# Editing an antibody Fv against a bacterial carrier domain

The target was a carrier domain-containing protein from Pseudomonadota, possibly just one domain of it. The site was largely helical, with hydrophobic side chains set among many acidic ones.

Target sequence: MELAEITKTVISLARKVDEKNITLTPESALVADLGLESVQIIEFLCEVEDHFDIVIGEDSLADVVTVSDLAELVYHLSREKKL

Starting Fv: VH: QVQLPESGPRLVKPSETLSLTCSVSGESINIDGVRWTWIRQHPGKGLEWIGNIESDESTNYSPSLKTRLTISIDTSKNQFYLRLNSATAADTAVYYCARRYLFLGLPSSSGDNKDVWGQGTTVTVSS VL: DIVMTQSPLSLPVTPGEPASISCRSSQSVRIKSGAYPLDWYLQKPGQSPQLLIYLGLIRASGVPDRFSGSGSGTYFTLKISRVEAEDVGVYYCMQKYGRLRTFGQGTKVEIK

Predicted starting complex, target first:
């Protein structure tokens, strides 16, 4: 699955948690712009892991701030699983 | 308030198709972030998850039932359906439909739980 | 498939005393921040099941704080700090790792 498709899917999942109905872009911040609390972030990441059949480790999240950051991580993890 | 009555034939003959309807009232079934779910409970036993469907028609099925199982949704009728082909006595159970939000931590405007079940309907598979 | 094994299957209780129910998964299930893809349900006599705890730790809306969840690796626990008569029924754990769901066999809690 290409990065553009992954980004589109991450945005689709993020829209389902977005109670504020903001315009979501790859530059949207997962915490600051979406306003998610800890439980919602955890649930969101679970849905991402489930959708892409990957495991997101805590160390992998250190530099993830935006939708684009998460999509790149998913892309990387999806390729590692295949290799 | 959301209600999820289950309906369909209470008696099904072996080898025939078990078909049930969940009629959703009090809200639209065409909403994002909800998995419309079927669960069953065998006589004197515990719960078994059957599968779910979202409003975009994406489905997830129990592996043990997948080859016989179809879950479908009709947003214009505010209903979703269970179809289980080639019924056997082992399919005798109480069948529940349920509304399950993907994100249980989100606030509920109605104050209701984000995991709501119907009252259940008994289906018997027998000659 | 992940198999969920509950213990005990029957739990007679005295009101006012603590109770504990365990659930073991056949595979380790863990996500970030210690939360677990596991839910707890209660089915009271003659009623449909209701969600008590999700992600192994979080009480659902309206659930009293005498209910708490914990877990480690493959072993998960539901605790009731002070059992009340209204807590009788069958308790189920349900794993939700990935897109599939599996219930445990249930634990019947009843007054001695």
């Amino acid at each position: 699955m290409e990065l553009a498709e992954i980004t589109k899917t991450v945005i689709s999942l993020a829209r389902k948690v977005d109670e504020k109905n903001i315009t979501l872009t790859p530059e949207s911040a997962l915490v600051a712009d979406l306003g998610l609390e800890s439980v919602q972030i955890i649930e969101f990441l679970c849905e991402v892991e489930d959708h892409f059949d990957i495991v997101i480790g805590e160390d992998s999240l250190a530099d993830v701030v935006t939708v684009s950051d998460l999509a790149e991580l998913v892309y990387h993890l999806s390729r590692e699983k295949k290799l | 308030q959301v209600q999820l009555p289950e309906s369909g034939p209470r008696l099904v003959k072996p080898s025939e198709t078990l078909s049930l309807t969940c009629s959703v009232s009090g809200e639209s079934i065409n909403i994002d972030g909800v998995r419309w779910t079927w669960i069953r409970q065998h006589p004197g036993k515990g719960l078994e998850w059957i599968g779910n469907i979202e409003s975009d028609e994406s489905t997830n099925y129990s592996p043990s039932l997948k080859t016989r199982l179809t879950i479908s949704i009709d947003t214009s009728k505010n209903q979703f359906y269970l179809r289980l082909n080639s019924a056997t006595a082992a399919d005798t159970a109480v069948y529940y439909c349920a509304r399950r939000y993907l994100f249980l931590g989100l606030p509920s405007s109605s104050g209701d739980n984000k995991d709501v079940w119907g009252q259940g309907t008994t289906v018997t598979v027998s000659s | 498939d992940i198999v969920m094994t509950q213990s005990p299957l029957s739990l007679p209780v005295t009101p006012g005393e603590p109770a504990s129910i365990s659930c073991r998964s056949s595979q380790s299930v863990r996500i970030k921040s210690g939360a677990y893809p596991l839910d707890w349900y209660l089915q009271k006599p003659g009623q449909s099941p209701q969600l008590l705890i999700y992600l192994g730790l979080i009480r659902a809306s309206g659930v009293p704080d005498r209910f708490s969840g914990s877990g480690s690796g493959t072993y998960f626990t539901l605790k009731i700090s002070r059992v009340e008569a209204e807590d009788v029924g069958v308790y189920y754990c349900m794993q939700k790792y990935g897109r599939l769901r599996t219930f445990g066999q249930g634990t019947k809690v009843e007054i001695k």

Binder residues carry the prefix HC (heavy chain) or LC (light chain), and unprefixed residues are the target's. Numbering is sequential along each chain. All structures and binding effects were computed and would need experimental confirmation.

Initially, CDR-H3 lay against V17, E43 and F44, while HC R35 and HC E54 formed salt bridges with E47 and K16, respectively. Each variant was built on the best design so far, called the template.

## LC R99N

Relative to the template, predicted binding deteriorated with LC R99N. This CDR-L3 arginine had hydrogen-bonded to H51, and the variant could not be placed reliably. Asparagine is shorter and neutral, so it may have lacked both reach and attraction to the acidic surface.

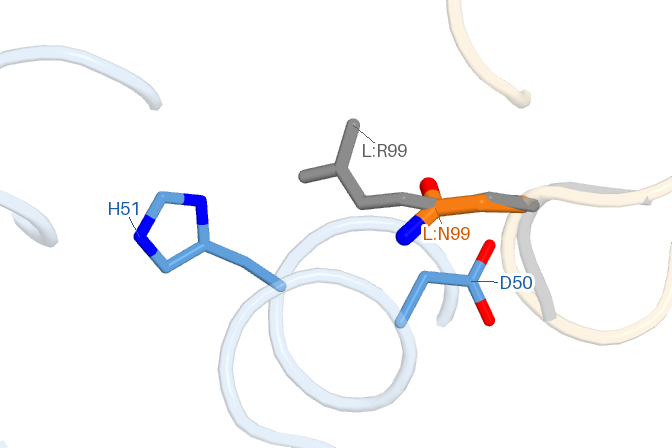
LC R99N is overlaid on the template's pose near D50 and H51, with the old side chain gray, the new one orange and target residues blue. These views use one predicted model apiece and draw its polar contacts as dashes; the text counts only contacts that most of the models share.

## HC F103S

HC F103S was a computed regression from the template. The CDR-H3 phenylalanine had rested against K16, V17, E43, F44 and E47. No dependable pose emerged, but a small, polar serine probably could not replace that broad contact.

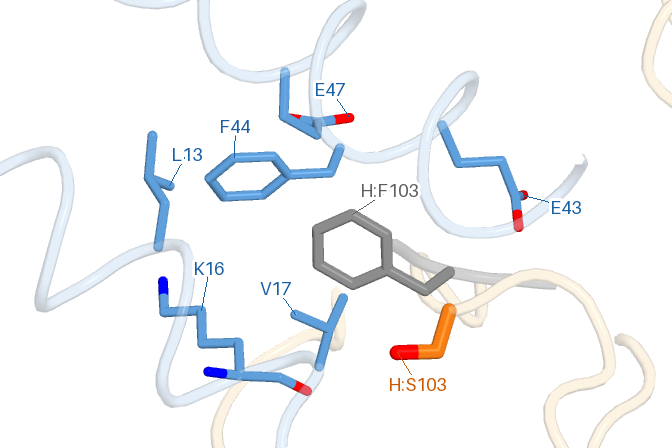
HC F103S is overlaid on the template's pose among K16, V17, E43, F44 and E47.

## HC L106P and LC K32S

Introducing HC L106P with LC K32S lowered predicted binding. The leucine had contacted V17, E19 and Q40, and the lysine L61. Proline restricts the backbone and serine has little reach, so either could have hurt; the new contacts were uncertain.

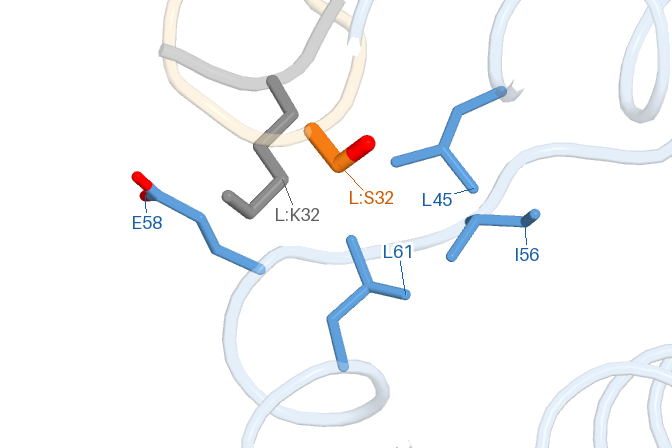
LC K32S is shown with L45, I56, E58 and L61.

## HC G105R

With HC G105R, modelled binding fell below the template's. The glycine backbone had hydrogen-bonded to E43. Although arginine complements an acid, its bulk may not have fitted so close to the helix. No trustworthy pose was available to check this.

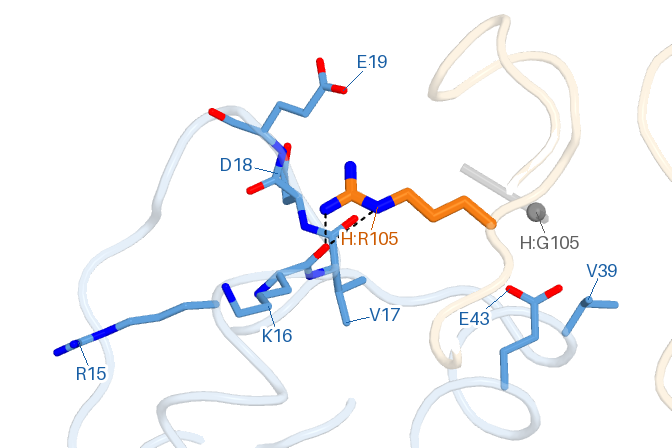
HC G105R is shown with V17, E19, V39 and E43.

## HC L104Y

HC L104Y brought essentially no predicted change, and the template was kept. The hydrogen bond to E43 survived, and HC D32 gained contact with K16. Because the edited position bonded through its backbone, its side chain probably mattered less.

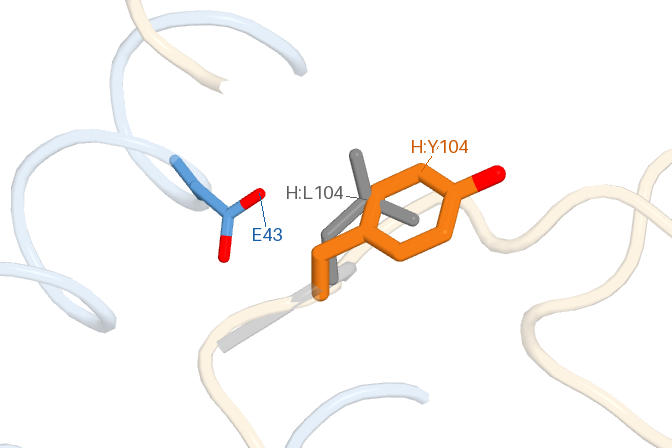
HC L104Y is shown beside E43.

## HC D32W and LC K32L

Introducing HC D32W and LC K32L weakened computed binding. The aspartate had grazed K16, and the lysine had lain against L61. Removing a negative charge near K16 might have been costly, but the variant's placement was unresolved and neither edit was isolated.

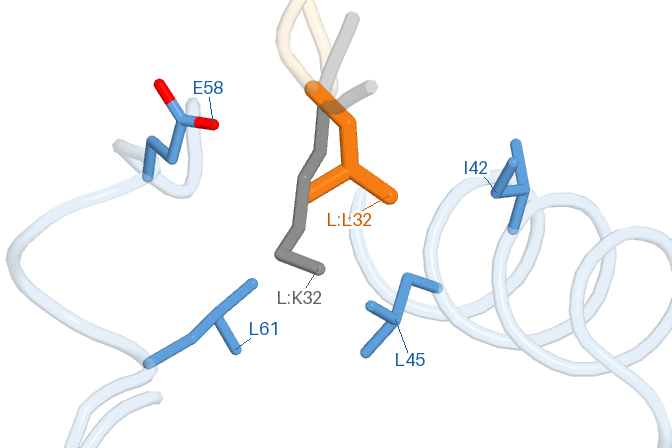
LC K32L is shown with I42, L45, E58 and L61.

## HC G105S

Predicted binding improved with HC G105S, and this variant became the template. Serine kept the backbone bond to E43, added a side-chain hydrogen bond to it, and contacted V39, although LC G98 lost its backbone bond to D50. Unlike arginine, a small hydroxyl-bearing side chain apparently fitted the available space.

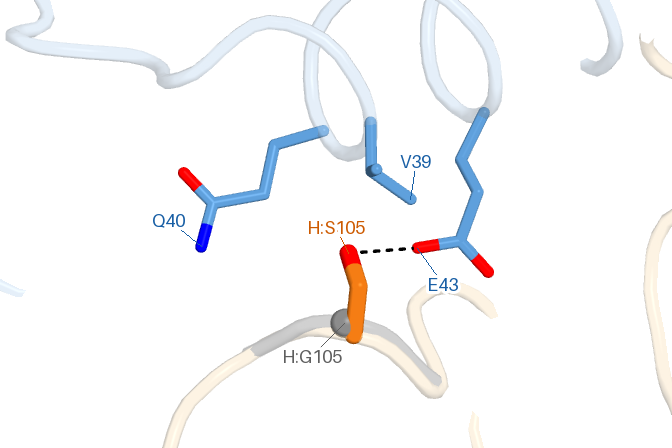
HC G105S is shown with V39, Q40 and E43.

## HC D32W and HC L102D

HC D32W with HC L102D was a large predicted regression. In the template, HC D32 lay against K16 and HC L102 against E47; the variant had no reliable pose. Plausibly, one edit removed an acid from beside a lysine while the other put one beside a glutamate, inviting repulsion. Their separate costs were unknown.

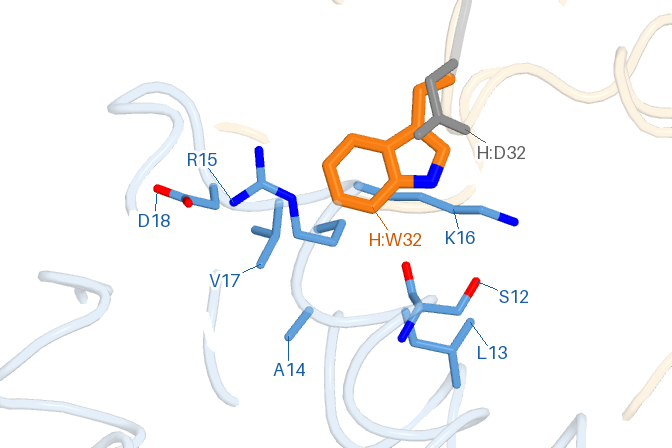
HC D32W is overlaid on the template's pose near L13, R15, K16 and V17.

## HC G33A and LC K32L

Introducing HC G33A and LC K32L raised predicted binding, and both were carried forward. Alanine reached K16, where glycine had made no lasting contact. Leucine settled against I42, E58 and L61, whereas lysine had only brushed I42, L45 and E58. Both added nonpolar contact, so neither could take sole credit. The result also cast suspicion on HC D32W in its earlier pairing with LC K32L.

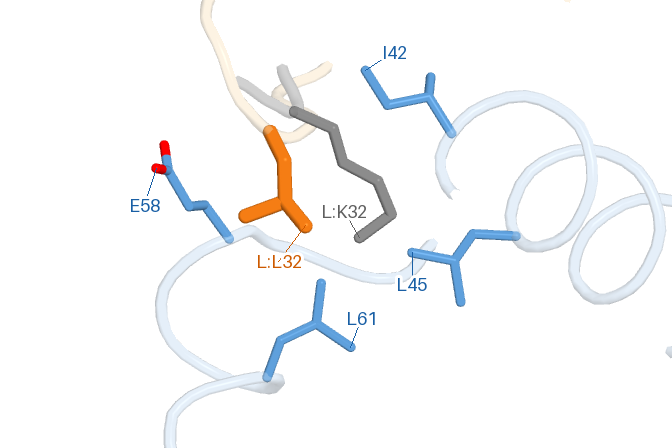
LC K32L is shown with I42, L45, E58 and L61, with the old binder overlaid on the new pose.

## LC I31P and LC S33M

Relative to the template, computed binding deteriorated with LC I31P and LC S33M. Proline gave up isoleucine's faint contacts with I42, C46, I56 and E58. Methionine met I42 and E58, where serine had only skimmed S38, and LC L32 gained L45. A cost of proline in CDR-L1 may have outweighed the added packing.

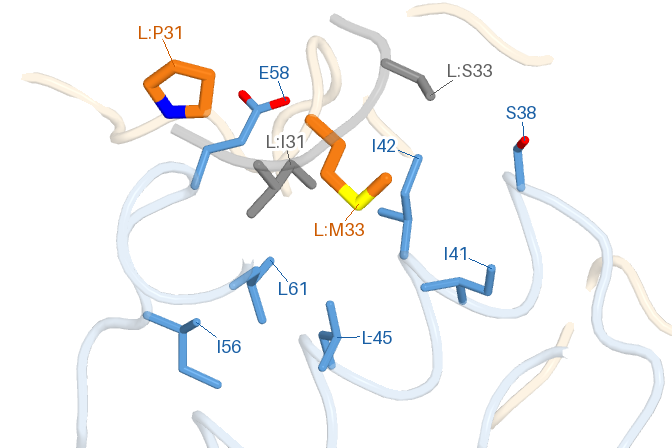
LC S33M and LC I31P are shown with S38, I42, L45, I56 and E58.

## HC Y101S and LC I31P

HC Y101S with LC I31P was a modelled step back from the template. The HC position made no steady target contact with either side chain, and proline again lost isoleucine's light contacts. Elsewhere, HC R35 stopped packing against D50 and LC K96 lost its hydrogen bond to the C46 backbone, suggesting indirect changes in loop shape.

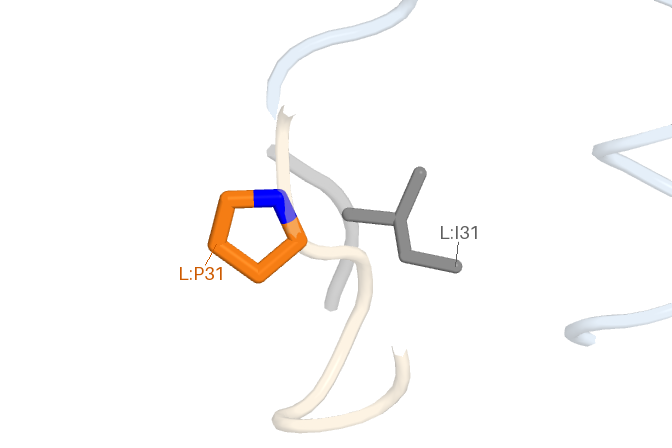
LC I31P is shown with the old binder overlaid on the new pose and no target residue close enough to draw.

## LC I31P

Introducing LC I31P alone lowered predicted binding. Of isoleucine's contacts, only a glancing one with E58 remained, and HC R35 again lost its packing against D50. This isolated the proline as harmful, perhaps because its ring constrained CDR-L1 unfavorably.

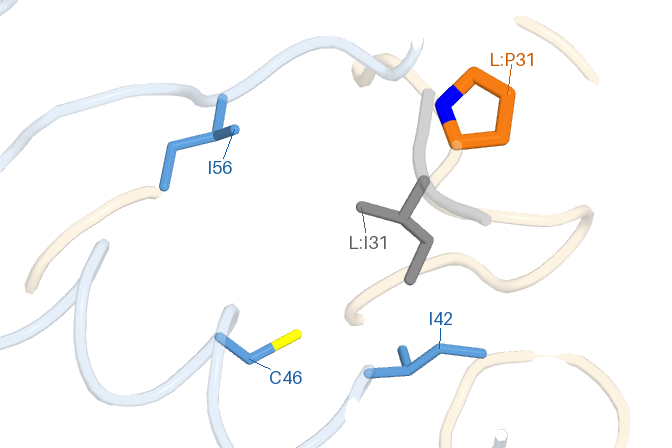
LC I31P is shown with I42, C46 and I56.

## LC Y97L

Predicted binding stayed about the same with LC Y97L, and the edit was not retained. Both side chains rested on V55, suggesting that this CDR-L3 contact needed hydrophobic surface but not specifically an aromatic ring.

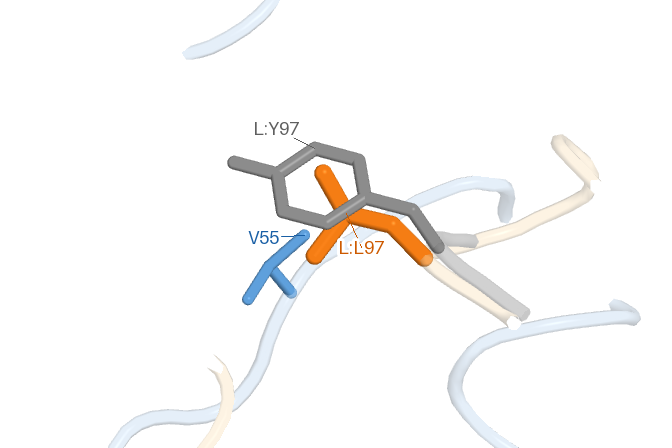
LC Y97L is shown beside V55.

## LC I31P and LC L57S

LC I31P with LC L57S was a computed regression. Proline held no stable contact, nor did the CDR-L2 position before or after editing. LC S33 gained I42, while HC R35 lost its packing against D50. Since proline alone had been unfavorable, the effect of LC L57S remained unclear.

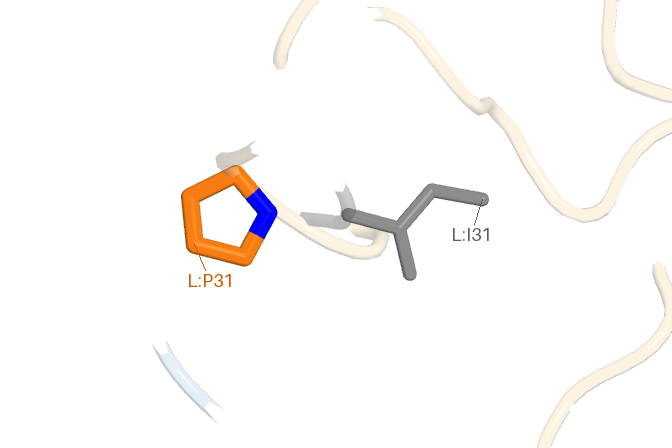
LC I31P is shown without nearby target residues, with the old binder overlaid on the new pose.

## HC W36Y and LC S33M

Introducing HC W36Y and LC S33M raised modelled binding, giving a new template. Neither aromatic residue steadily touched the target, and methionine merely exchanged a faint contact with S38 for one with E58. HC E54 came near the like-charged D50, and HC R35 lost its packing there, so that loss did not always accompany a worse result. The contacts did not explain the gain.

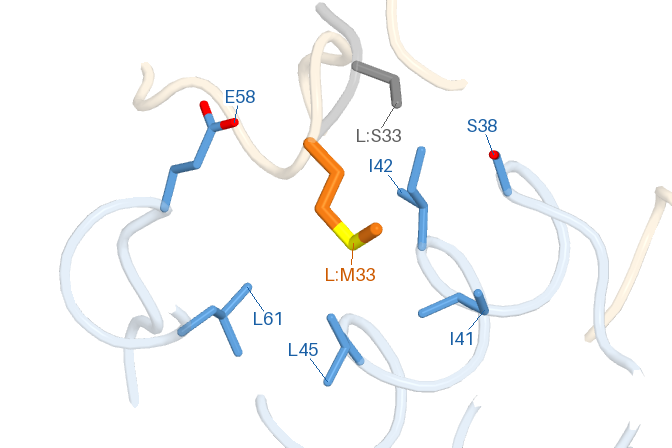
LC S33M is shown with S38, I42, L45, E58 and L61.

## HC D32L and LC R99K

Predicted binding deteriorated sharply with HC D32L and LC R99K. The aspartate had packed and formed a salt bridge with K16, which leucine scarcely reached. The arginine had hydrogen-bonded to the backbones of D50 and H51, lain against D50 and D53, and bonded to D53 through its own backbone. Lysine only grazed D50 and H51, suggesting that charge could not replace arginine's branched hydrogen-bonding group. Either edit could have driven the decline.

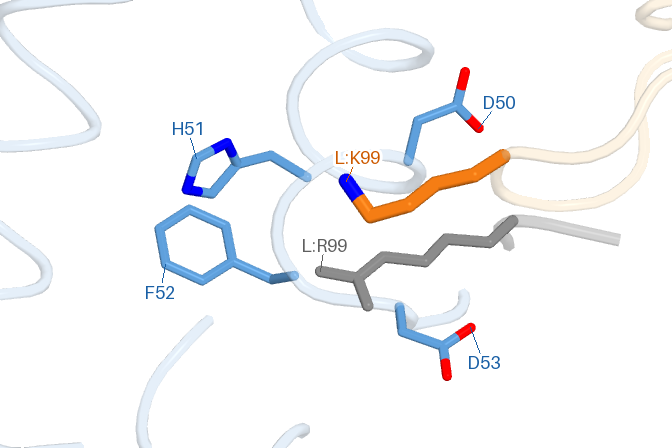
LC R99K is shown with D50, H51, F52 and D53.

## The overall best design

The best design carried HC G33A, HC W36Y, HC G105S, LC K32L and LC S33M. Its predicted binding was far better than the starting Fv's, and its interface was modelled with confidence.

Final Fv: VH: QVQLPESGPRLVKPSETLSLTCSVSGESINIDAVRYTWIRQHPGKGLEWIGNIESDESTNYSPSLKTRLTISIDTSKNQFYLRLNSATAADTAVYYCARRYLFLSLPSSSGDNKDVWGQGTTVTVSS VL: DIVMTQSPLSLPVTPGEPASISCRSSQSVRILMGAYPLDWYLQKPGQSPQLLIYLGLIRASGVPDRFSGSGSGTYFTLKISRVEAEDVGVYYCMQKYGRLRTFGQGTKVEIK

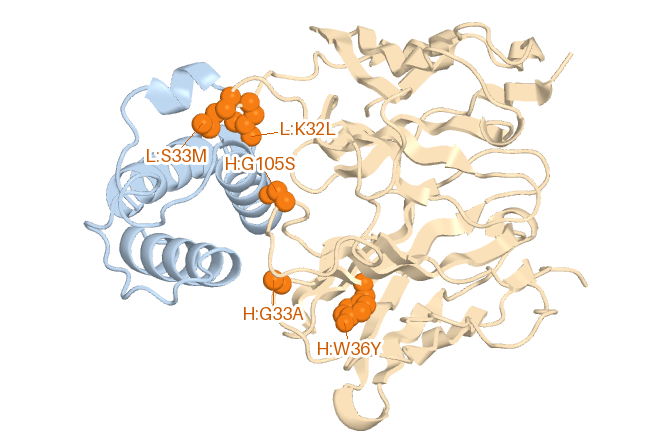
The final complex is shown with the target pale blue, the binder pale orange and side chains that differ from the start as orange spheres.

## What the predictions favored

The predictions favored a hydrophobic CDR-H3, with aromatic HC F103 spanning the patch around V17 and F44, flanked by HC L102 and HC L106. E43 was held by the backbone of HC L104, where tyrosine was tolerated, and by the small, polar HC S105. Further nonpolar contact came from HC A33 against K16 and LC L32 against I42 and L45, which had helped as a pair. V55 accepted either LC Y97 or leucine.

Around this core, the favored design largely matched the target's charges. HC D32 and HC E54 paired with K16, while HC R35, LC K96, LC R99 and LC R101 faced the acidic stretch around D50.

The predictions argued against serine for HC F103, arginine in place of HC S105, proline for LC I31 and asparagine for LC R99. On the weaker evidence of paired edits, they also discouraged lysine for LC R99, proline for HC L106, a hydrophobic replacement for HC D32, and an acid in place of HC L102 beside E47.